Substitutions in a minibinder against Arabidopsis Nudix hydrolase 11

The target is the Nudix hydrolase domain of Nudix hydrolase 11 from Arabidopsis thaliana. Its site combines a broad hydrophobic surface, formed by strands and a short helix, with an exposed strand at the end of the sequence shown.

Target sequence: AKSSAVLVCLYQEQREDKNELRVILTKRSTTLSSHPGEVALPGGKRDQEDKDDIATALREAREEIGLDPSLVTIISVLEPFVNKKGMSVAPVIGFLHDKKAFKQLPNPAEVEEIFDVPLEMFLKDRNRRAEEREHEGERYLLQYF

Starting binder, 70 residues: MKKYKLEFYDDDDDDELIVRLTIYDDDDDYDEYEFSPESAYILLDAIANIYGVDIKKTKLGKALFKAINQ

The two are predicted to dock like this:
């Protein structure tokens, strides 16, 4: 099976009276043949020189968004899963300890935009306005951060 | 304070899960983004590992788990 890895790159941001973990995301270039314009994590297929999934994730992040691997502390490598295309995907969790040192350099062939969001936006938190609704068989979560 | 709207729903025509994020700024402009189910699942998996939360007990987590394992 083919192997790939993605980087879940986290950093901590002080917001008002609390620290907030944020995750760095990309919007894929609209010129790509697969999933154009969709949100993705930095990452890609393992190549021959990669010693492990960590190496793959960091190499791809450097190529796609300019992330210097020395800025990232690896926290864990999650259990790989096989996607619908038969690709094994390993999520690599990393912590960017100096966000200001990260000079964002989106590779326009692959990345249209680099952005970040609160990691907790996928969690319901009773201290935030959040609502889980169903609308004509659809569900959504509305949160404020 | 920014407002974030996270929507998920099945496409009526092909049962594919759609995950859409809208980020509003202070002057009512907004940006919309669509996650692949794979990317959304990876983020929830990371949340489970970092916070010790069983996200598979949530409606979104169940939908994503199903979408990537089919």
């Amino acid at each position: 099976a083919k192997s790939s890895a993605v980087l879940v790159c986290l950093y901590q941001e002080q917001r008002e009276d609390k620290n907030e973990l944020r995750v760095i995301l990309t919007k894929r270039s609209t010129t790509l043949s697969s999933h154009p314009g969709e949100v993705a994590l930095p990452g890609g297929k393992r190549d021959q020189e990669d010693k492990d999934d960590i190496a793959t994730a960091l190499r791809e992040a450097r190529e796609e968004i300019g992330l210097d691997p020395s800025l990232v502390t690896i926290i864990s490598v999650l259990e790989p899963f096989v996607n619908k295309k038969g690709m094994s995907v390993a999520p690599v969790i990393g912590f960017l300890h100096d966000k200001k040192a990260f000079k964002q350099l989106p590779n326009p062939a692959e990345v249209e935009e680099i952005f970040d969001v609160p990691l907790e936006m996928f969690l319901k938190d009773r201290n935030r306005r959040a609502e889980e609704r169903e609308h004509e068989g659809e569900r959504y979560l509305l949160q404020y951060f | 304070m920014k407002k974030y709207k996270l929507e998920f729903y099945d496409d009526d025509d092909d049962d594919e899960l759609i995950v859409r994020l809208t980020i509003y700024d202070d002057d009512d402009d907004y940006d919309e983004y669509e996650f692949s189910p794979e990317s959304a699942y990876i983020l929830l998996d990371a949340i489970a590992n970092i916070y010790g939360v069983d996200i598979k007990k949530t409606k979104l987590g169940k939908a994503l788990f199903k979408a990537i394992n089919q």

At the start, the binder's first strand pairs with target Arg139 to Phe145, and its third strand meets target Val39. Its first helix lies across the hydrophobic surface, from target Phe81 to Phe122. All structures here, and all judgments of whether binding rises, falls or holds, are computed rather than measured. Each step modifies the best design so far, the incumbent, and is carried forward only if it ranks better.

1. Changing binder tyrosine 4 to phenylalanine decreases predicted affinity. The ring, in the first strand, still rests against target Val117 and Pro118 and now meets Met121, but the hydrogen bond to Arg22, the backbone pairing with Gln143 and the contact with Phe145 disappear. The hydroxyl may help hold this end of the strand in place.

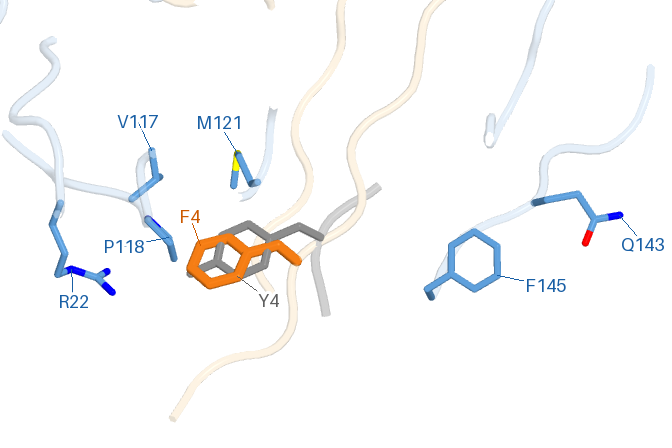
Binder tyrosine 4 (gray) to phenylalanine (orange), with target residues including Arg22, Val117 and Pro118 in blue. These views use one predicted model apiece and draw its polar contacts as dashes; the text counts only contacts that most of the models share.

2. Phenylalanine 8 to leucine, with isoleucine 47 to phenylalanine, ranks worse. In the first strand, binder Leu8 loses the backbone pairing with target Arg139 and finds no stable partner. In the first helix, Phe47 keeps target Leu119 and Leu123 but exchanges Phe122 for Glu120. Either substitution could be responsible.

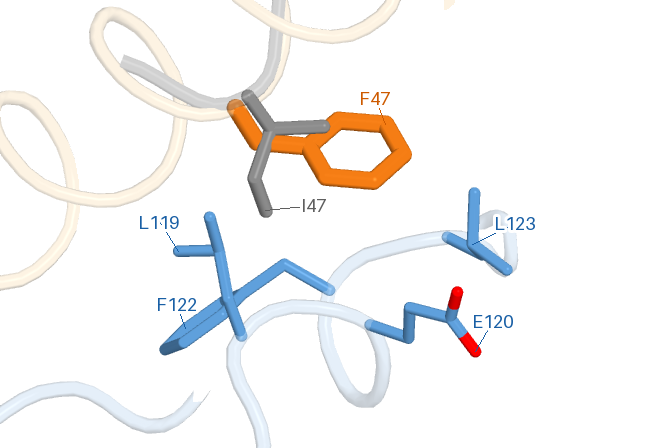
Isoleucine 47 to phenylalanine, with target Leu119, Glu120, Phe122 and Leu123.

3. Tyrosine 33 to serine and aspartate 45 to tyrosine are together predicted to be tolerated, leaving the incumbent in place. The small serine gives up the third strand's contact with target Phe115 and its hydrogen bond to Glu113. On the first helix, Tyr45 reaches beyond target Leu78 to Phe81 and Pro91 and hydrogen bonds to the Glu79 backbone. A gain may be offsetting a loss, though neither is tested alone.

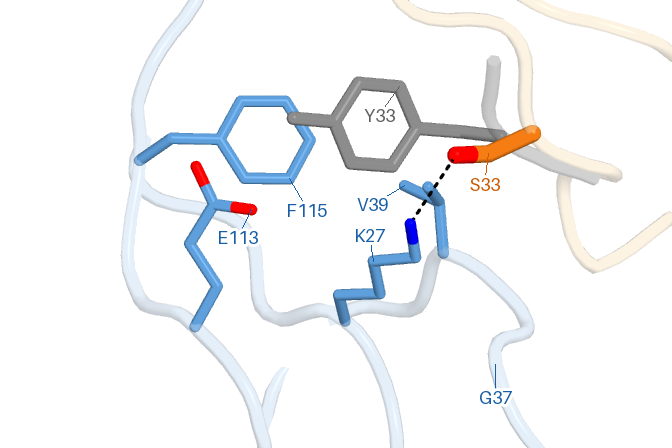
Tyrosine 33 to serine, with target Lys27, Val39, Glu113 and Phe115.

4. Predicted affinity decreases on changing glutamate 38 to aspartate. This first-helix residue keeps both its contact with target Phe81 and its hydrogen bond to Asn83. Farther along, binder Leu43 loses target Leu25 and binder Ala46 loses target Ile93. Perhaps the shorter side chain reaches Asn83 only by changing how the helix sits.

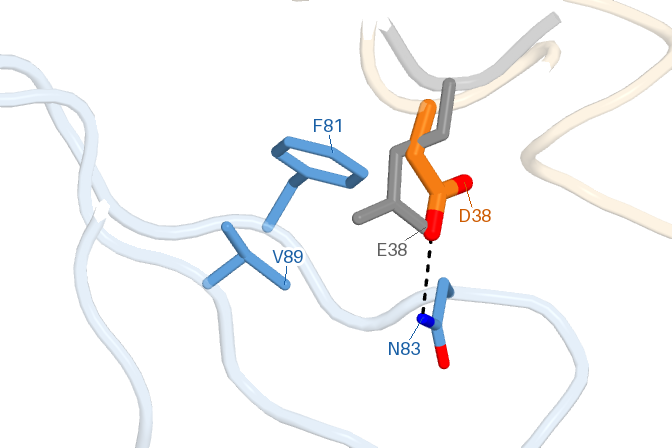
Glutamate 38 to aspartate, with target Phe81, Asn83 and Val89.

5. Glutamate 7 to aspartate, with alanine 67 to lysine, ranks about the same and is not kept. Binder residue 7 leaves target Tyr140 for salt bridges with Arg126 and Arg128, while Lys67 in the second helix makes a backbone hydrogen bond to target Lys84. The first strand's lost contacts with target Arg139, Leu142 and Phe145 may cancel these polar gains.

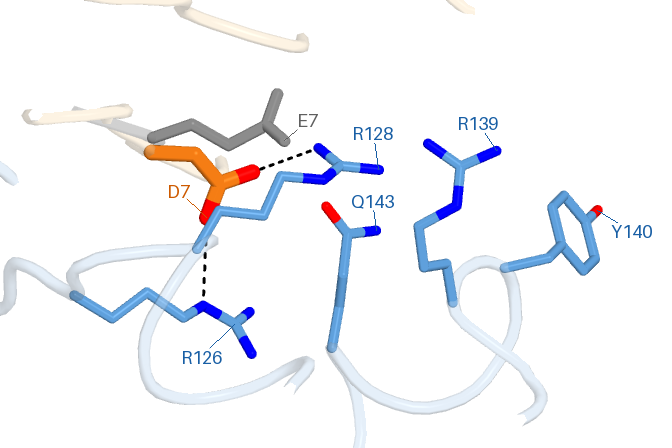
Glutamate 7 to aspartate, with target Arg126, Arg128 and Tyr140.

6. Tyrosine 4 to glutamine plus leucine 60 to tryptophan is predicted to be severely damaging. Binder Gln4 only grazes target Arg22, Pro118 and Met121, without the tyrosine's close fit or hydrogen bonds. In the second helix, the bulky Trp60 loses target Phe122 and merely brushes Gln143. Both substitutions remove hydrophobic contact, and their shares of the damage cannot be separated.

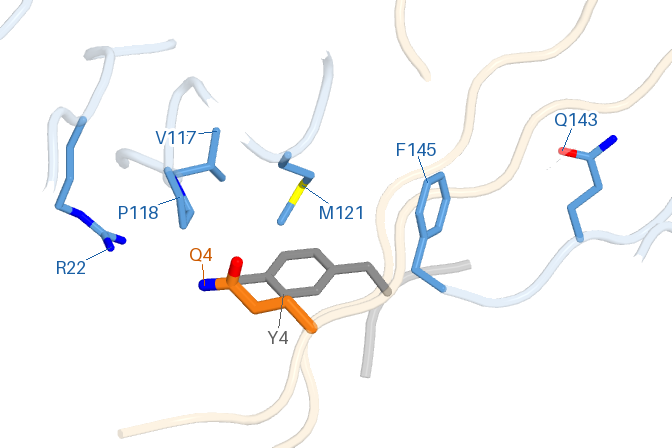
Tyrosine 4 to glutamine, with target Arg22, Val117, Pro118 and Met121.

7. With tyrosine 51 to alanine, the design ranks far worse. The tyrosine, late in the first helix, lies against target Leu119, Glu120 and Leu123 and hydrogen bonds to Glu120. Alanine retains only Leu123. This mixed patch seems to suit a large ring with a polar tip, which can cover the leucines and reach the carboxylate.

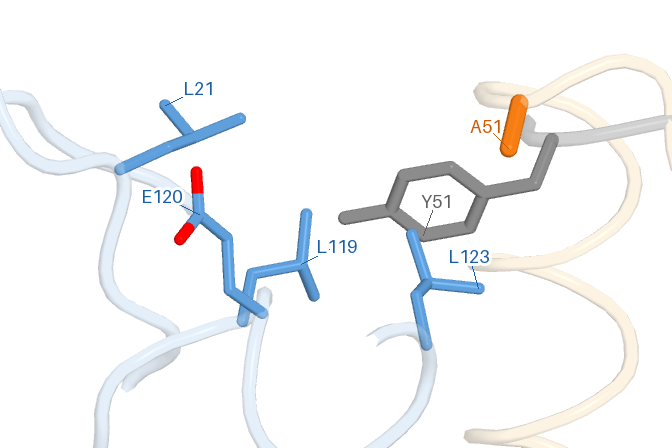
Tyrosine 51 to alanine, with target Leu21, Leu119, Glu120 and Leu123.

8. Phenylalanine 8 to leucine, now alone, decreases predicted affinity. Binder Leu8 touches target Phe145 instead of pairing with Arg139, and binder Lys5 and Glu7 lose target Leu142 and Tyr140, suggesting a displaced strand. This substitution could therefore account for step 2, leaving the effect of Phe47 unresolved.

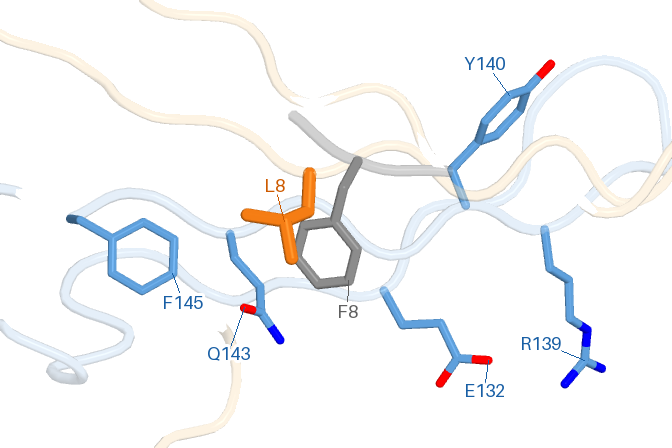
Phenylalanine 8 to leucine, with target Arg139, Tyr140 and Phe145.

9. Leucine 43 to isoleucine, with asparagine 69 to phenylalanine, ranks better and becomes the incumbent. In the first helix, Ile43 keeps target Val23 and Phe122 and trades Leu25 for Leu41. In the second, Phe69 meets target Phe81, where asparagine had no lasting contact. The pose also shifts, taking binder Phe8 from target Arg139 to Arg126. The added aromatic contact is a plausible benefit, but the gain belongs to the pair.

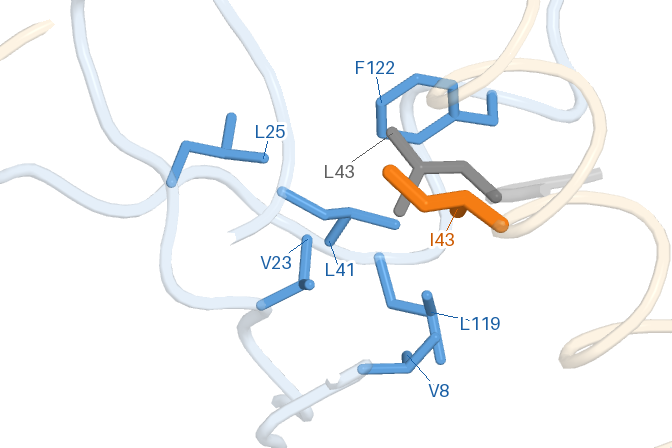
Leucine 43 to isoleucine, with target Val23, Leu25, Leu41 and Phe122.

10. Aspartate 11 to serine and tyrosine 51 to proline together decrease predicted affinity sharply. In the incumbent's shifted pose, binder Asp11 in the first strand forms a salt bridge with target Arg129, and Tyr51 lightly touches target Leu21, Leu119 and Glu120. Neither replacement holds a contact. The lost charge pair may matter, as may distortion of the helix by proline, which lacks a backbone amide hydrogen.

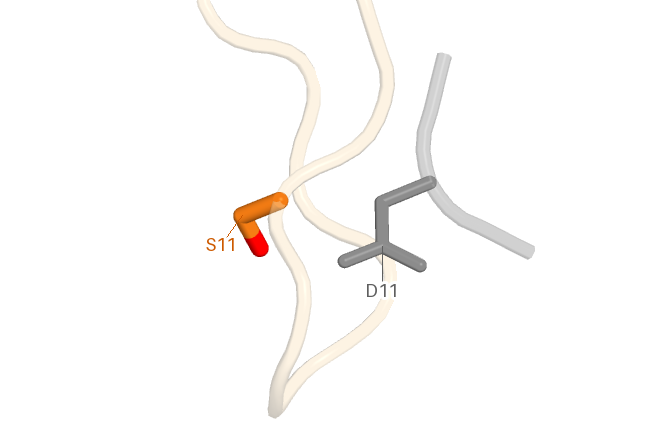
Aspartate 11 to serine, with the old binder laid onto the new pose and no target residue near enough to draw.

11. Changing phenylalanine 8 to histidine increases predicted affinity, and His8 joins Ile43 and Phe69 in the incumbent. The pose shifts again: binder residue 8 gives up backbone pairing with target Arg126 and Arg128 and returns to Arg139. Binder Tyr4 once more pairs with target Gln143, and Met1 and Lys3 regain target Phe145 and Tyr144. Given the leucine result, a flat, partly polar ring may suit this position, although no histidine side-chain contact explains the preference.

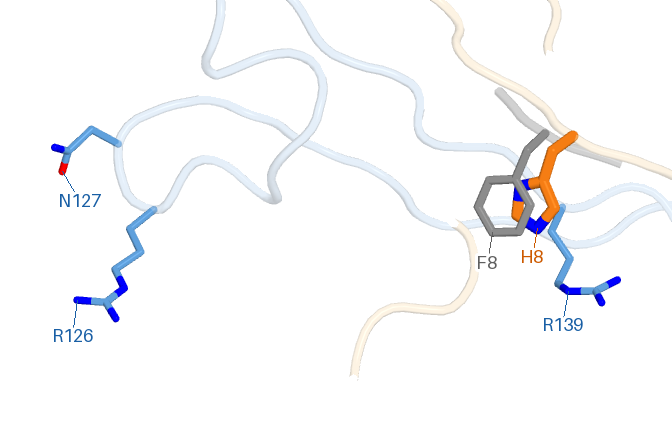
Phenylalanine 8 to histidine, with target Arg126, Asn127 and Arg139.

12. Leucine 6 to proline ranks far worse. Binder Leu6 sits against target Phe122 and pairs its backbone with Leu141, and proline does neither. The pose changes, with binder Leu17 and Ile18 taking over target Tyr144 and Phe145. Proline cannot donate a backbone hydrogen bond and probably breaks the strand pairing at its middle.

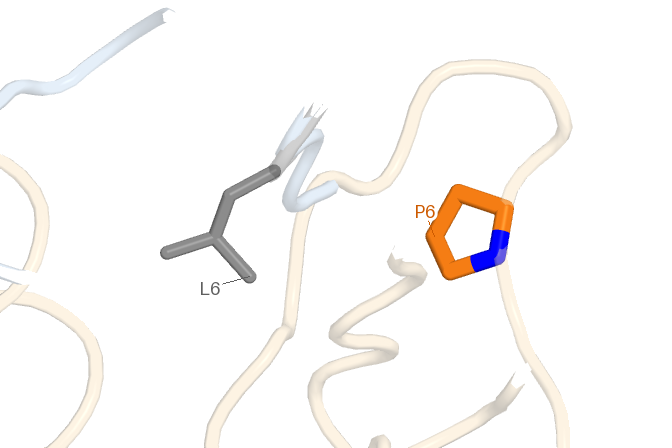
Leucine 6 to proline, with the old binder overlaid on the new pose and no target residue within drawing range.

13. Predicted affinity is essentially unchanged by aspartate 45 to leucine, so the incumbent stays. This helix residue moves from target Leu78 to Phe81, while the binder's first strand loses contacts around target Tyr144 and pairs with Arg126. A hydrophobic side chain looks suited to these neighbors but brings no net benefit.

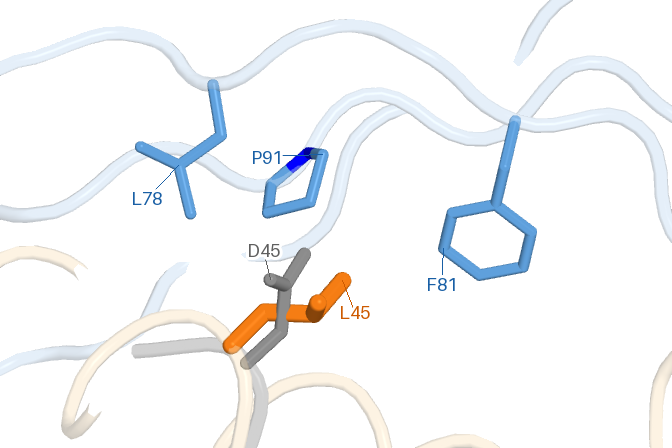
Aspartate 45 to leucine, with target Leu78, Phe81 and Pro91.

14. Isoleucine 42 to valine is predicted to be tolerated, but is not carried forward. From the first helix, valine reaches the same target residues, Val6, Leu41, Phe81 and Pro91, so a smaller branched side chain appears sufficient. The first strand's backbone bonds to target Leu141 and Gln143 drop out without an evident penalty.

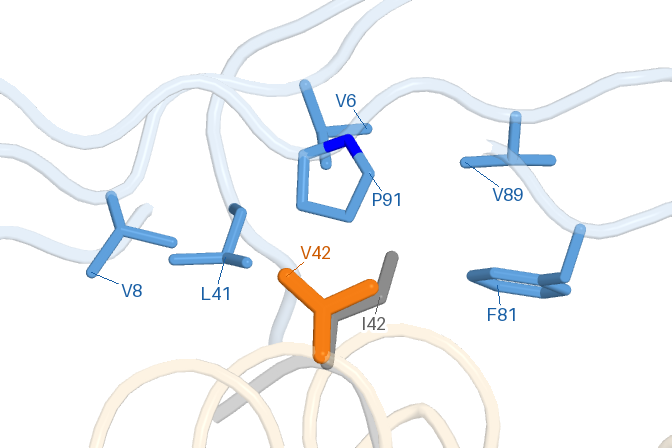
Isoleucine 42 to valine, with target Val6, Leu41, Phe81 and Pro91.

15. Tyrosine 9 to tryptophan, with leucine 44 to methionine, ranks level with the incumbent, which remains. Binder Trp9 loses the tyrosine's contact with target Glu138, while Met44 preserves the first helix's contact with target Phe122. This suggests that the Glu138 contact is dispensable and that methionine can supply a similar hydrophobic surface to leucine.

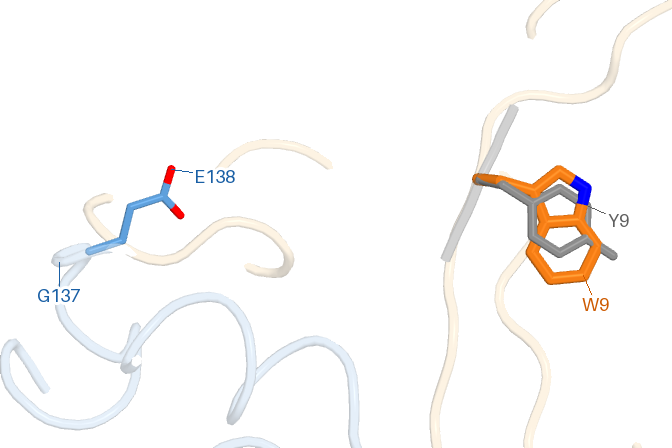
Tyrosine 9 to tryptophan, with target Gly137 and Glu138.

16. Lysine 3 to arginine leaves predicted affinity about the same and is not adopted. Binder Lys3 lies along target Leu142 and Tyr144, whereas arginine keeps the charge but only skims Leu142. Neighboring strand contacts also lapse, so these individual interactions seem to weigh little in the ranking.

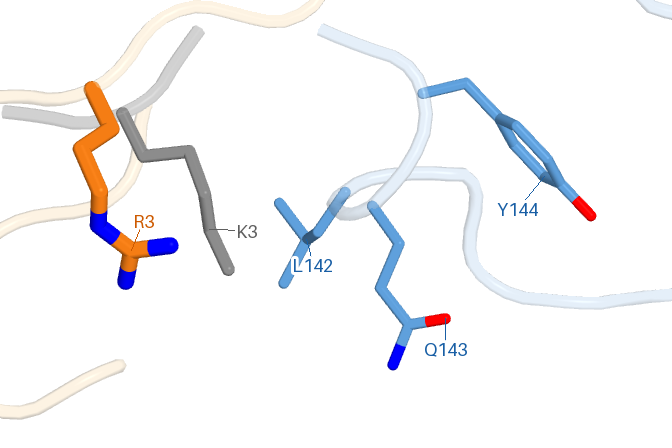
Lysine 3 to arginine, with target Leu142, Gln143 and Tyr144.

17. Leucine 6 to tyrosine plus serine 36 to valine is predicted to be damaging. Binder Tyr6 meets target Met121 but loses Phe122 and the backbone pairing with Leu141. Val36, in the loop before the first helix, keeps its backbone bond to target Val39 and adds contacts with His35 and Ala40. The losses point toward a poor fit for the larger ring at position 6, though this step does not isolate it.

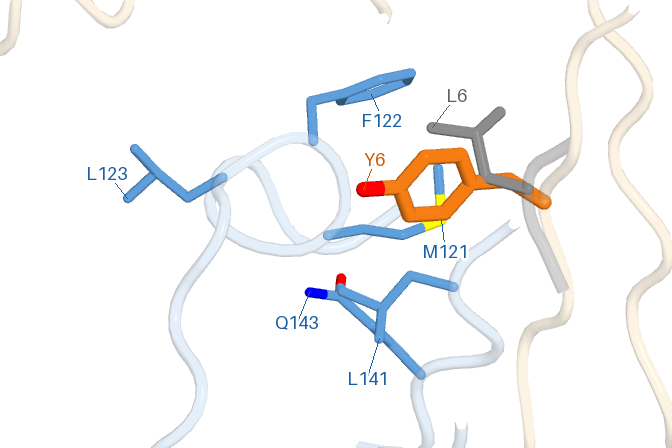
Leucine 6 to tyrosine, with target Met121, Phe122 and Leu141.

The best design overall comes from step 11 and ranks far better than the start. It carries phenylalanine 8 to histidine, leucine 43 to isoleucine and asparagine 69 to phenylalanine, and its interface is predicted with confidence.

Final sequence: MKKYKLEHYDDDDDDELIVRLTIYDDDDDYDEYEFSPESAYIILDAIANIYGVDIKKTKLGKALFKAIFQ

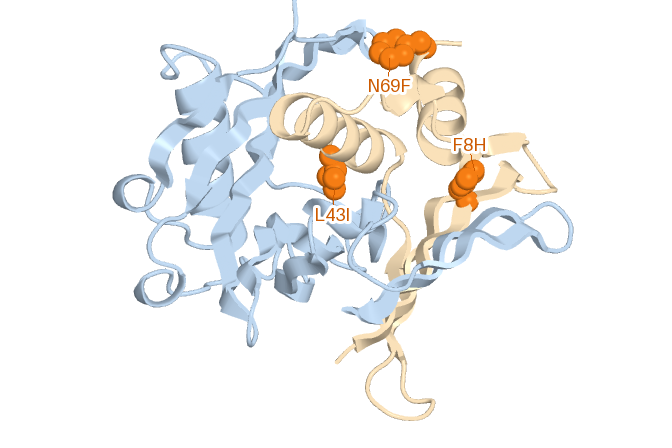
The final complex, with the target pale blue, the binder pale orange and side chains that differ from the start as orange spheres.

Against this target, the predictions favor a binder that covers the hydrophobic surface with a helix and lays a strand beside target Arg139 to Phe145. On that strand they favor tyrosine at 4, able to hydrogen bond to target Arg22, leucine at 6 against target Phe122, and histidine at 8, at least alongside Ile43 and Phe69. Individual strand contacts come and go in neutral steps, so contacts alone are an imperfect guide.

On the helix, the predictions favor glutamate at 38 near target Asn83, isoleucine or valine at 42, and tyrosine at 51 beside target Glu120. Aliphatic side chains at 43, 44 and 47 surround target Phe122, and Ile43 is favored jointly with Phe69, which meets target Phe81. Binder positions 3, 7, 9 and 45 appear more permissive. The models argue against proline in the pairing strand, leucine at 8, removing the hydroxyl at 4, shortening the acid at 38, and stripping the ring from 51.